# Shaping a minibinder against an *Escherichia coli* fimbrial protein

A site built largely of β-strands asks a binder to solve several chemical problems at once. Backbone groups need hydrogen-bond partners when water is displaced, nonpolar side chains need a surface that fits them, and nearby charges must be paired or left in solvent. Our target, a fimbrial protein from *Escherichia coli*, offers such a site, with aromatic and aliphatic residues lying among lysine, arginine and aspartate.

Target sequence: MSLKKIIALASFLYSCFCEAGVIEETSPEIKFSVTVEAPKCIVDWPGSIDFGDFEIVRLNRGVEKHFYITFSECQATSATIKFSGNNVDYKNNHIKNSTGNDYAHNIAIKLFDYKKQEVNLLQGWSAITDTSVAAVFRLLFYAKVFSLQDTSLPGKINTYVDLQVIYN

Starting minibinder, 67 residues: SIKVAYYADTGDEIPADETVNDDGSRTFRFRFDGRRQTVRVPEGVEKEIELPASDGKDYPIRFPLQQ

In silico complex, binder last:
């Protein structure tokens, strides 16, 4: 067997091993869409939360990311952020992953406030603002991926939730 | 208690007295441009405002989350 054939075979096998390791390119994320009836504030947020690359073993301890929801130029003194959509499980107070063979099983996402207290997805989070054009208000939240049972199955984490902002 | 507010553009610290009110809001008292200032911050938010100064500029001041 010529050296060129051996090198070509090793390169092909190496490429196959690299492809198996590319599961990390399917990054776990939560996407948010915002529906606002008659805007009373300018609302800014990241649009999605990328949990980055992580090892499956970390799912048993949970993976946490923080994000901000920012209100500016408010024409209202209070706002309530509510969470809805087909992926929201109000009974268990978590966001479900997508279903299918390619998706991670037995995982869920919970939301926490700035004090690390669990956010009630049905009731939402109420913030007080003011009407100052120059004032900016930033609300800190955390999203954490949990295993629902002692075991989870590997796969994609890809889900979404609708955010509604309701003003007084 | 002893807390700090910040110039939002530079990150420079402004010494401030913080009082937590009965409704969970916080009151910051500090000096700016030779004057005493009092700013109320609702519970659970970081607030940023602009204060006009005698030099004709507006200064962005940030009041961080309670931690």
């Amino acid at each position: 067997m010529s050296l060129k054939k051996i090198i070509a075979l090793a390169s092909f096998l190496y490429s196959c091993f690299c492809e198996a390791g590319v599961i990390e390119e399917t990054s776990p994320e939560i996407k948010f869409s915002v529906t606002v009836e008659a805007p009373k504030c300018i609302v800014d947020w990241p649009g999605s939360i990328d949990f980055g690359d992580f090892e499956i073993v970390r799912l048993n301890r949970g993976v946490e990311k923080h994000f901000y929801i920012t209100f500016s130029e408010c024409q209202a003194t209070s706002a309530t952020i509510k969470f809805s959509g087909n992926n929201v499980d109000y009974k268990n107070n978590h966001i479900k992953n997508s279903t299918g063979n390619d998706y991670a099983h037995n995982i869920a996402i919970k939301l926490f406030d700035y004090k690390k207290q669990e956010v009630n997805l049905l009731q939402g989070w109420s913030a007080i603002t003011d009407t100052s054009v120059a004032a900016v208000f930033r609300l800190l939240f955390y999203a954490k991926v949990f295993s629902l049972q002692d075991t989870s199955l590997p796969g994609k984490i890809n889900t979404y939730v609708d955010l509604q902002v309701i003003y007084n | 208690s002893i807390k700090v507010a910040y110039y939002a553009d530079t990150g420079d610290e402004i010494p401030a007295d913080e009082t937590v009110n009965d409704d969970g809001s916080r009151t910051f008292r500090f000096r700016f441009d030779g004057r005493r200032q009092t700013v109320r911050v609702p519970e659970g938010v970081e607030k940023e405002i602009e204060l006009p100064a005698s030099d004709g500029k507006d200064y962005p001041i940030r009041f961080p989350l309670q931690q």

The structures, and whether each change helps or hurts binding, are computational predictions that no measurement has confirmed.

In the starting model, the binder's fifth strand pairs with a target strand through backbone hydrogen bonds, from binder E46 to target R138 and from binder E48 to target V136. From the binder's loops, P42 rests on target I128 and F137, V45 on target L139, and L65 on target Y114 and L140. Each design is made from, and compared with, the best so far, which we call the reference.

## Design 1: G44I

Binder G44, in the loop before the fifth strand, only grazes target Y114. With isoleucine here, the modelled interaction gets much weaker. No reliable pose emerges, so we can only infer that a branched, nonpolar side chain suits this loop poorly. The starting design remains the reference.

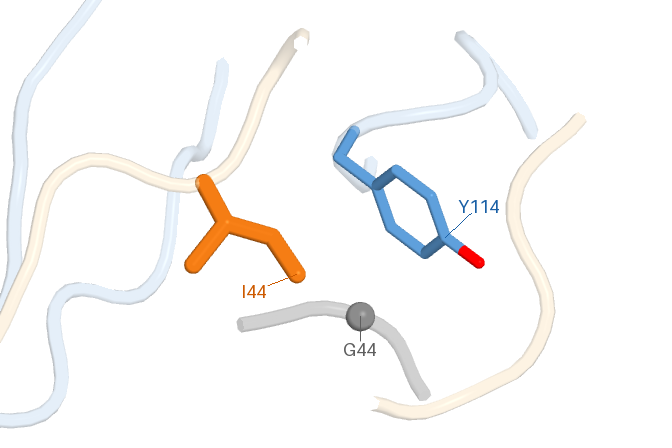
G44I overlaid on the earlier pose, with the old residue in gray, the new one in orange and target Y114 in blue. Each close-up shows one of several predicted models, with close polar atoms joined by dashes; the text goes by what most predictions agree on, which may be fewer bonds.

## Design 2: L65Q

Glutamine replaces binder L65, a loop residue lying against target Y114 and L140. The modelled interaction weakens, and leucine stays. The binder cannot be placed with confidence, possibly because a polar amide is a poor partner for an aromatic ring and a leucine.

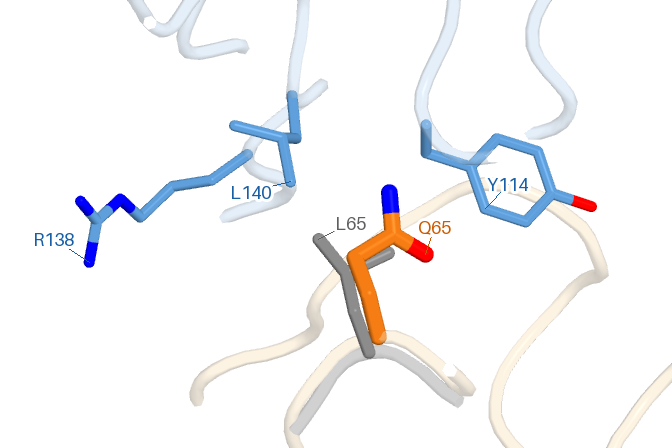
L65Q with target Y114, R138 and L140.

## Design 3: K47I

In the fifth strand, binder K47 forms a salt bridge with target D130 and leans on target F137. Isoleucine makes the modelled interaction far weaker, leaves the pose uncertain and is dropped. Lysine probably does two jobs, using its hydrocarbon stem for the ring and its charged tip for the aspartate. Isoleucine could at most do the first.

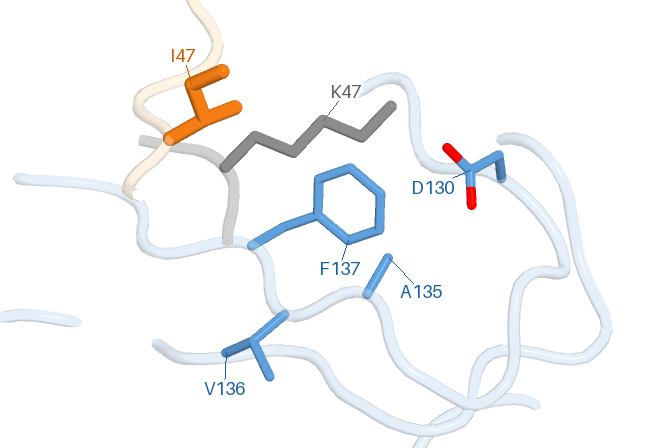
K47I overlaid on the earlier pose, with target D130, A135, V136 and F137.

## Design 4: E48F

Binder E48, which bonds to the backbone of target V136 and pairs its charge with target R138, becomes phenylalanine. The modelled interaction gets much weaker, so the reference stands. There is no dependable structure to inspect, but trading a carboxylate for a bulky ring near an arginine may contribute.

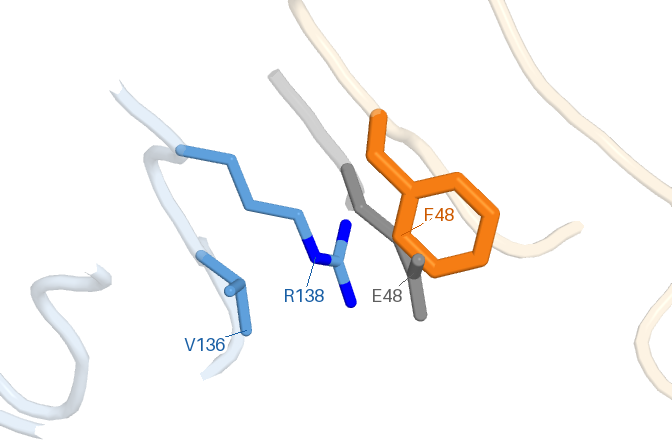
E48F overlaid on the earlier pose, with target V136 and R138.

## Design 5: G44N

Asparagine now replaces binder G44, the loop residue that brushes target Y114. The modelled interaction gets stronger, and this design becomes the reference.

Binder N44 sits against target Y114 and W125 and hydrogen-bonds to the backbone of target S126 and I128. Its neighbours gain contacts too: binder P42 with target T129, and binder V45 with target A127 and F137. Meanwhile, the salt bridges from binder E43 to target K115 and from binder E48 to target R138 disappear. Since isoleucine has the opposite effect, filling space is unlikely to be enough. Asparagine's advantage is probably its amide, which can both donate and accept hydrogen bonds along the target's main chain.

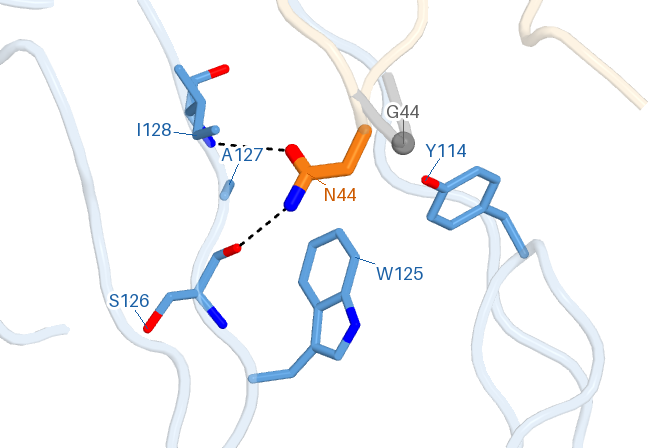
G44N with target Y114, W125, S126, A127 and I128.

## Design 6: E46Q and E50R

Both changes lie in the binder's fifth strand. E46 meets target R138 through a backbone hydrogen bond and a salt bridge, while E50 has no lasting contact with the target. Together the changes strengthen the modelled interaction, and both enter the reference.

Binder Q46 keeps the backbone bond, and in place of the salt bridge it hydrogen-bonds to target R138 and lies along it. Binder R50 finds no steady partner. A neutral amide may cost less to remove from water than a carboxylate, but the pair also makes the binder less negative, and neither change can be credited alone.

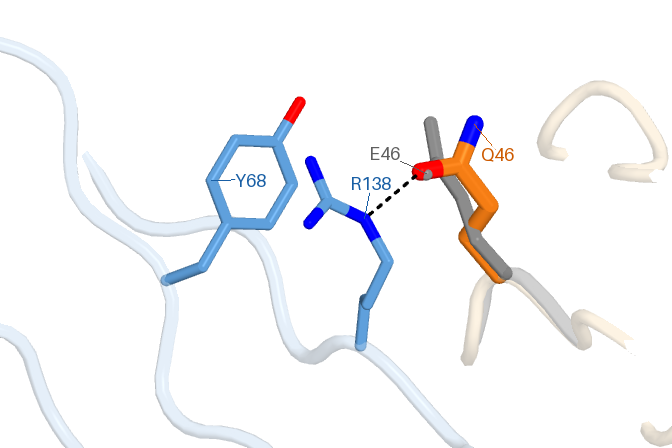
E46Q with target Y68 and R138.

## Design 7: I49Y

Binder I49, in the fifth strand, has only glancing contact with target A135. Changing it to tyrosine weakens the modelled interaction greatly, and the change is not kept. No trustworthy pose results. The large ring may fit badly beside the paired strands, or isoleucine may help hold the binder's own strand in shape.

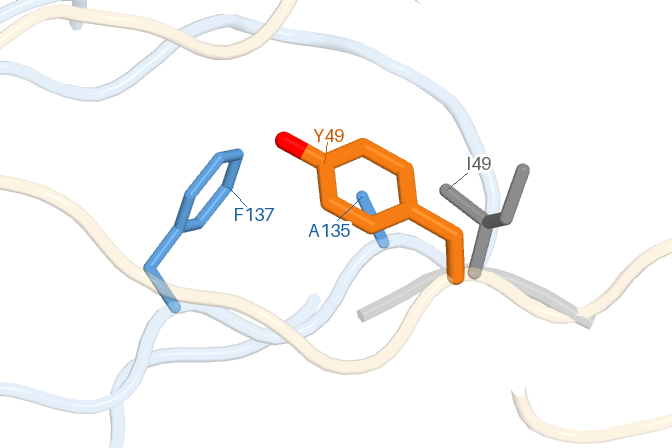
I49Y overlaid on the earlier pose, with target A135 and F137.

## Design 8: E48M

Methionine replaces binder E48, whose only steady target contact is now the backbone bond to V136. The modelled interaction becomes far weaker, and glutamate stays. The pose is unresolved, and the contacts do not explain the loss, since methionine has the same backbone groups.

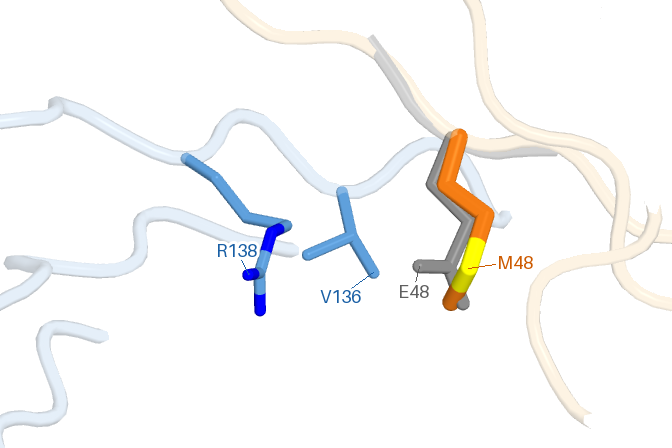
E48M overlaid on the earlier pose, with target V136 and R138.

## Design 9: E48V

Valine, a residue common in β-strands, is tried where binder E48 pairs with target V136. A much weaker modelled interaction follows, with no well-defined pose, and the reference is unchanged. A preference for strands apparently cannot replace what glutamate supplies.

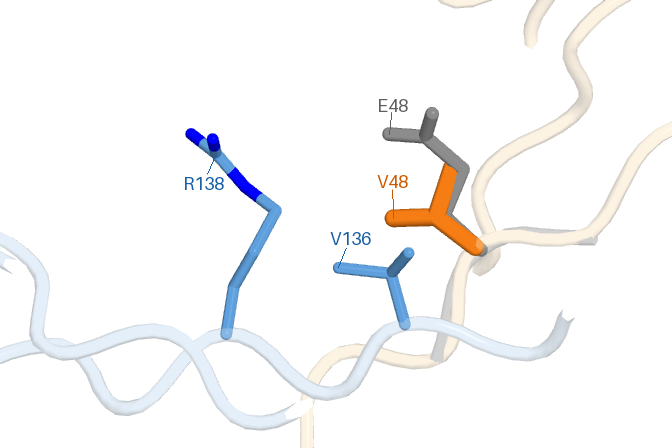
E48V overlaid on the earlier pose, with target V136 and R138.

## Design 10: A8E and I49Y

Binder A8 is a loop residue with no persistent target contact, and binder I49 just reaches target A135. With both changed, the modelled interaction gets far weaker, and neither is carried forward. The binder's placement is uncertain. I49Y alone gives a large loss on this reference, so it could account for the result.

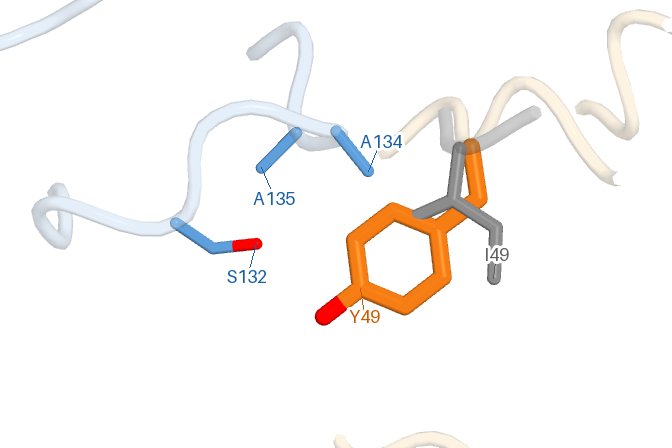
I49Y with target S132, A134 and A135.

## Design 11: Q67M

The binder's C-terminal residue, Q67, has no steady partner on the target. With methionine in its place, the modelled interaction grows stronger, giving a new reference. Binder M67 settles against target Y114, which binder N44 and L65 also contact. Its flexible, nonpolar side chain probably covers more of that ring.

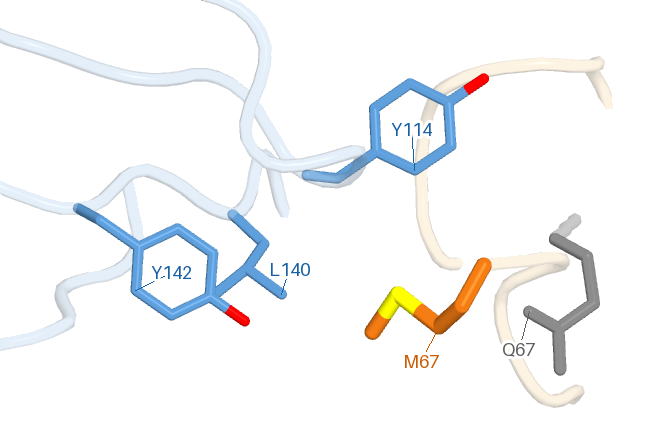
Q67M with target Y114, L140 and Y142.

## Design 12: E48V

Valine again replaces binder E48, the backbone partner of target V136, this time with binder M67 present. The modelled interaction weakens sharply, and the change is discarded. No reliable pose is found, so the added contact at the chain's end does not appear to compensate.

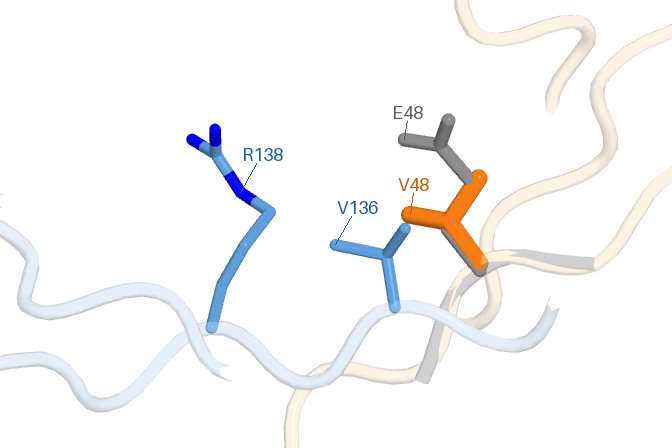
E48V overlaid on the earlier pose, with target V136 and R138.

## Design 13: E48D

Aspartate keeps the charge of binder E48, opposite target V136, on a side chain one carbon shorter. The modelled interaction gets much weaker, and the reference holds.

Binder D48 retains the backbone bond, and binder I49 now rests on target A135. However, binder Q46 loses its side-chain hydrogen bond with target R138, binder K47 loses one with target S132, and binder R62 no longer lies against target R138. Charge alone seems insufficient, and glutamate's length may help keep the surrounding side chains arranged.

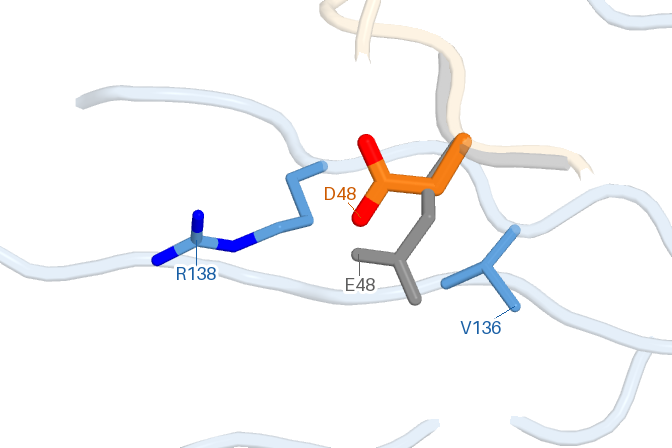
E48D with target V136 and R138.

## Design 14: E48D and L65V

Two binder side chains are shortened: E48, paired with target V136, and L65, which covers target Y114 and L140. The result is a far weaker modelled interaction, and both changes are dropped.

The backbone bond survives, but binder Q46, K47 and R62 lose the same contacts as in design 13. Binder V65 reaches target Y114 but not L140. Because E48D alone causes a large loss, valine's own cost is unclear.

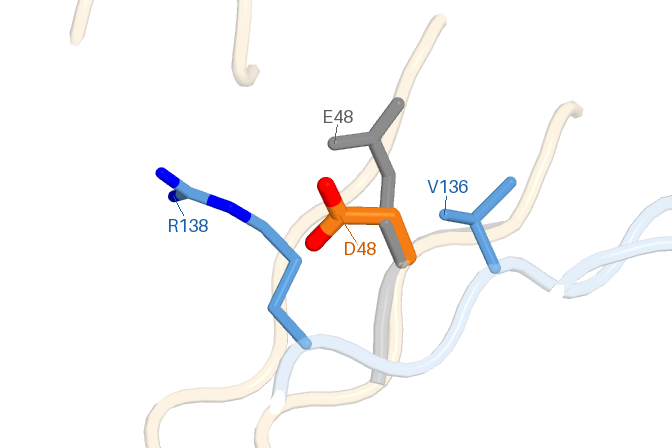
E48D with target V136 and R138.

## Design 15: R62W

Binder R62, in the sixth strand, lies against target R138, bringing two positive charges close together. Tryptophan weakens the modelled interaction greatly, so arginine is retained.

Binder W62 makes no lasting target contact, and the hydrogen bond from binder K47 to target S132 goes as well. Arginines can stack their flat guanidinium groups despite their like charge, so the original packing may be worth more than the repulsion costs.

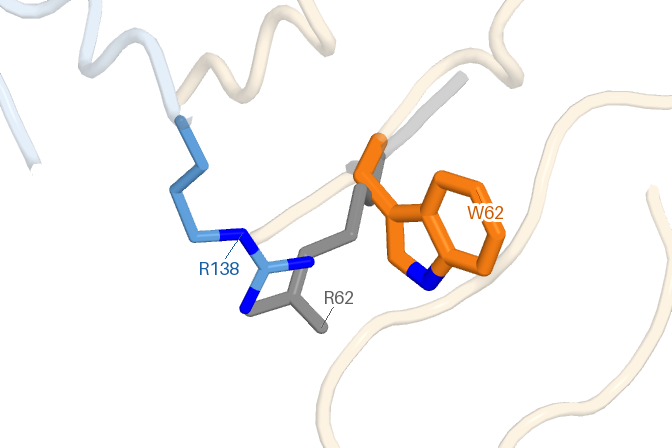
R62W with target R138.

## Design 16: E48V and I49Y

These changes affect neighbours in the binder's fifth strand: E48 bonds to target V136, and I49 skims target A134 and A135. The modelled interaction becomes much weaker, and the reference stays. No clear pose emerges. Each change is costly alone, and nothing suggests that either offsets the other.

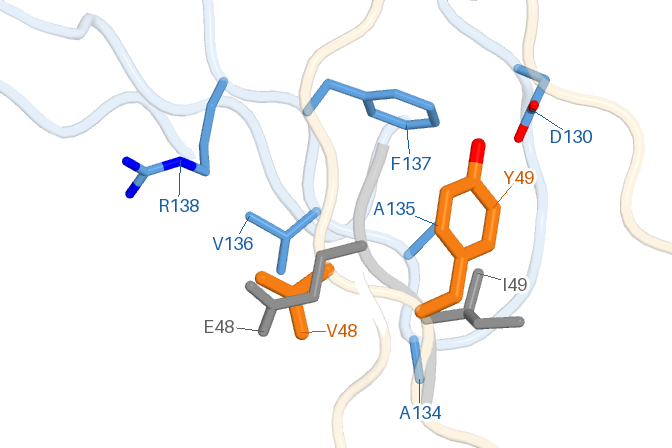
E48V and I49Y overlaid on the earlier pose, with target D130, A134, A135, V136, F137 and R138.

## Design 17: A8E and I49Y

This pair returns on the reference that carries M67. Binder A8 has no steady target contact, and binder I49 lightly touches target A134 and A135. Again the modelled interaction is far weaker, the pose is uncertain, and neither change is kept. The tyrosine remains the likelier cause.

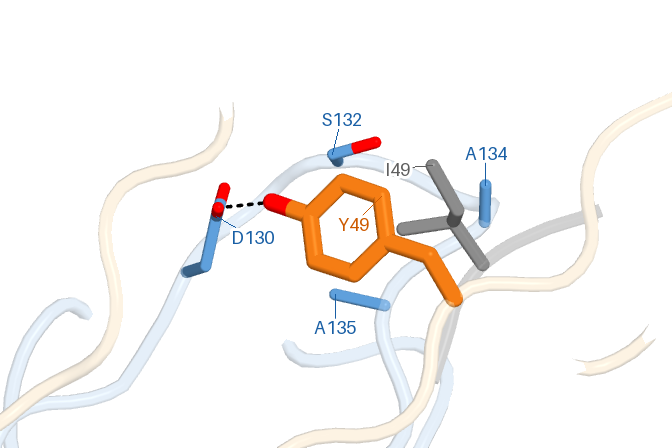
I49Y with target D130, S132, A134 and A135.

## Design 18: A8E and E48V

Here the binder gains a glutamate at A8, which has no regular target partner, and loses one at E48, opposite target V136. The modelled interaction gets weaker, so the reference stands, though the loss is smaller than with E48V alone.

Binder V48 keeps the backbone bond, binder E8 forms a salt bridge with target R138, and binder R62 stops packing against that arginine. Comparison with design 12 suggests that A8E partly compensates for E48V, perhaps by restoring negative charge near target R138.

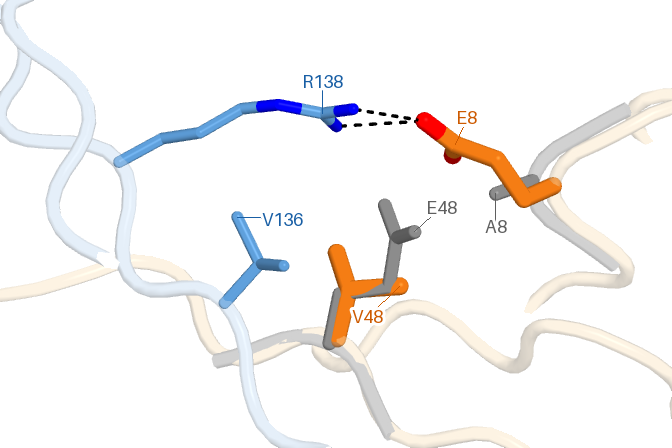
E48V and A8E with target V136 and R138.

## Design 19: E48L

Leucine takes the place of binder E48, across from target V136. The modelled interaction weakens greatly, and the change is set aside. The binder adopts a different pose, with L48 against target V43, W45 and L163 and backbone-bonded to target L163. An added nonpolar side chain may favor another greasy patch at the expense of the original interface.

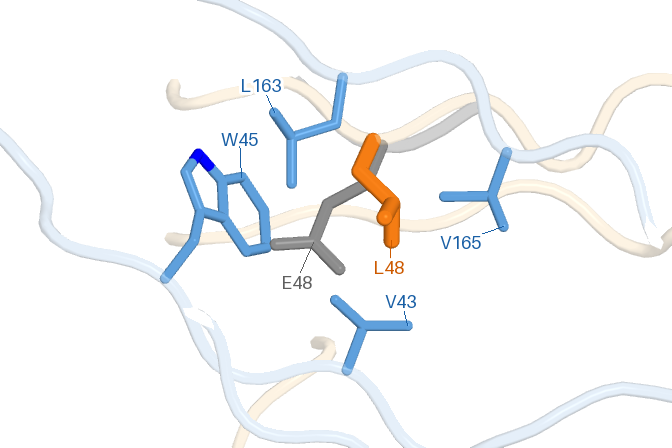
E48L with the old binder overlaid on the new pose, beside target V43, W45, L163 and V165.

## The resulting binder: G44N, E46Q, E50R and Q67M

Design 11 is the best overall, and its modelled interaction is much stronger than that of the starting design. Its interface is predicted with confidence.

Final sequence: SIKVAYYADTGDEIPADETVNDDGSRTFRFRFDGRRQTVRVPENVQKEIRLPASDGKDYPIRFPLQM

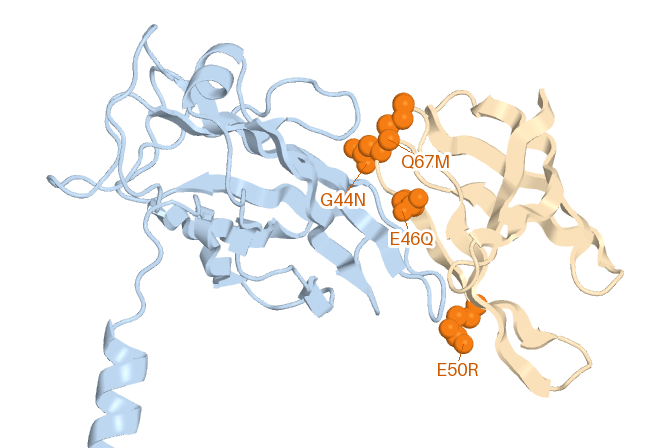
The whole final complex, with the target in pale blue, the binder in pale orange and the side chains that differ from the start as orange spheres.

## What this target wants from a binder

The predictions favor strand pairing from binder positions 46 and 48 to target R138 and V136. Along that binder strand, they favor lysine at 47, reaching target D130, S132 and F137, with glutamate at 48 and isoleucine at 49. Glutamine at 46 engages target R138, though its benefit is seen only together with E50R. Binder R62 also lies against that arginine and is preferred to tryptophan.

In the binder's loops, the predictions favor a small amide at 44 that bonds to the backbone of target S126 and I128, flanked by nonpolar packing from P42 and V45. Near the binder's C-terminus they favor hydrophobic side chains: leucine at 65 for target Y114 and L140, and methionine at 67 for target Y114.

The predictions argue against isoleucine at binder positions 44 and 47, tyrosine at 49 and glutamine at 65. Every replacement tried at binder position 48, even aspartate, weakens the modelled interaction, so a side chain can matter even when its residue appears to touch the target only through the backbone.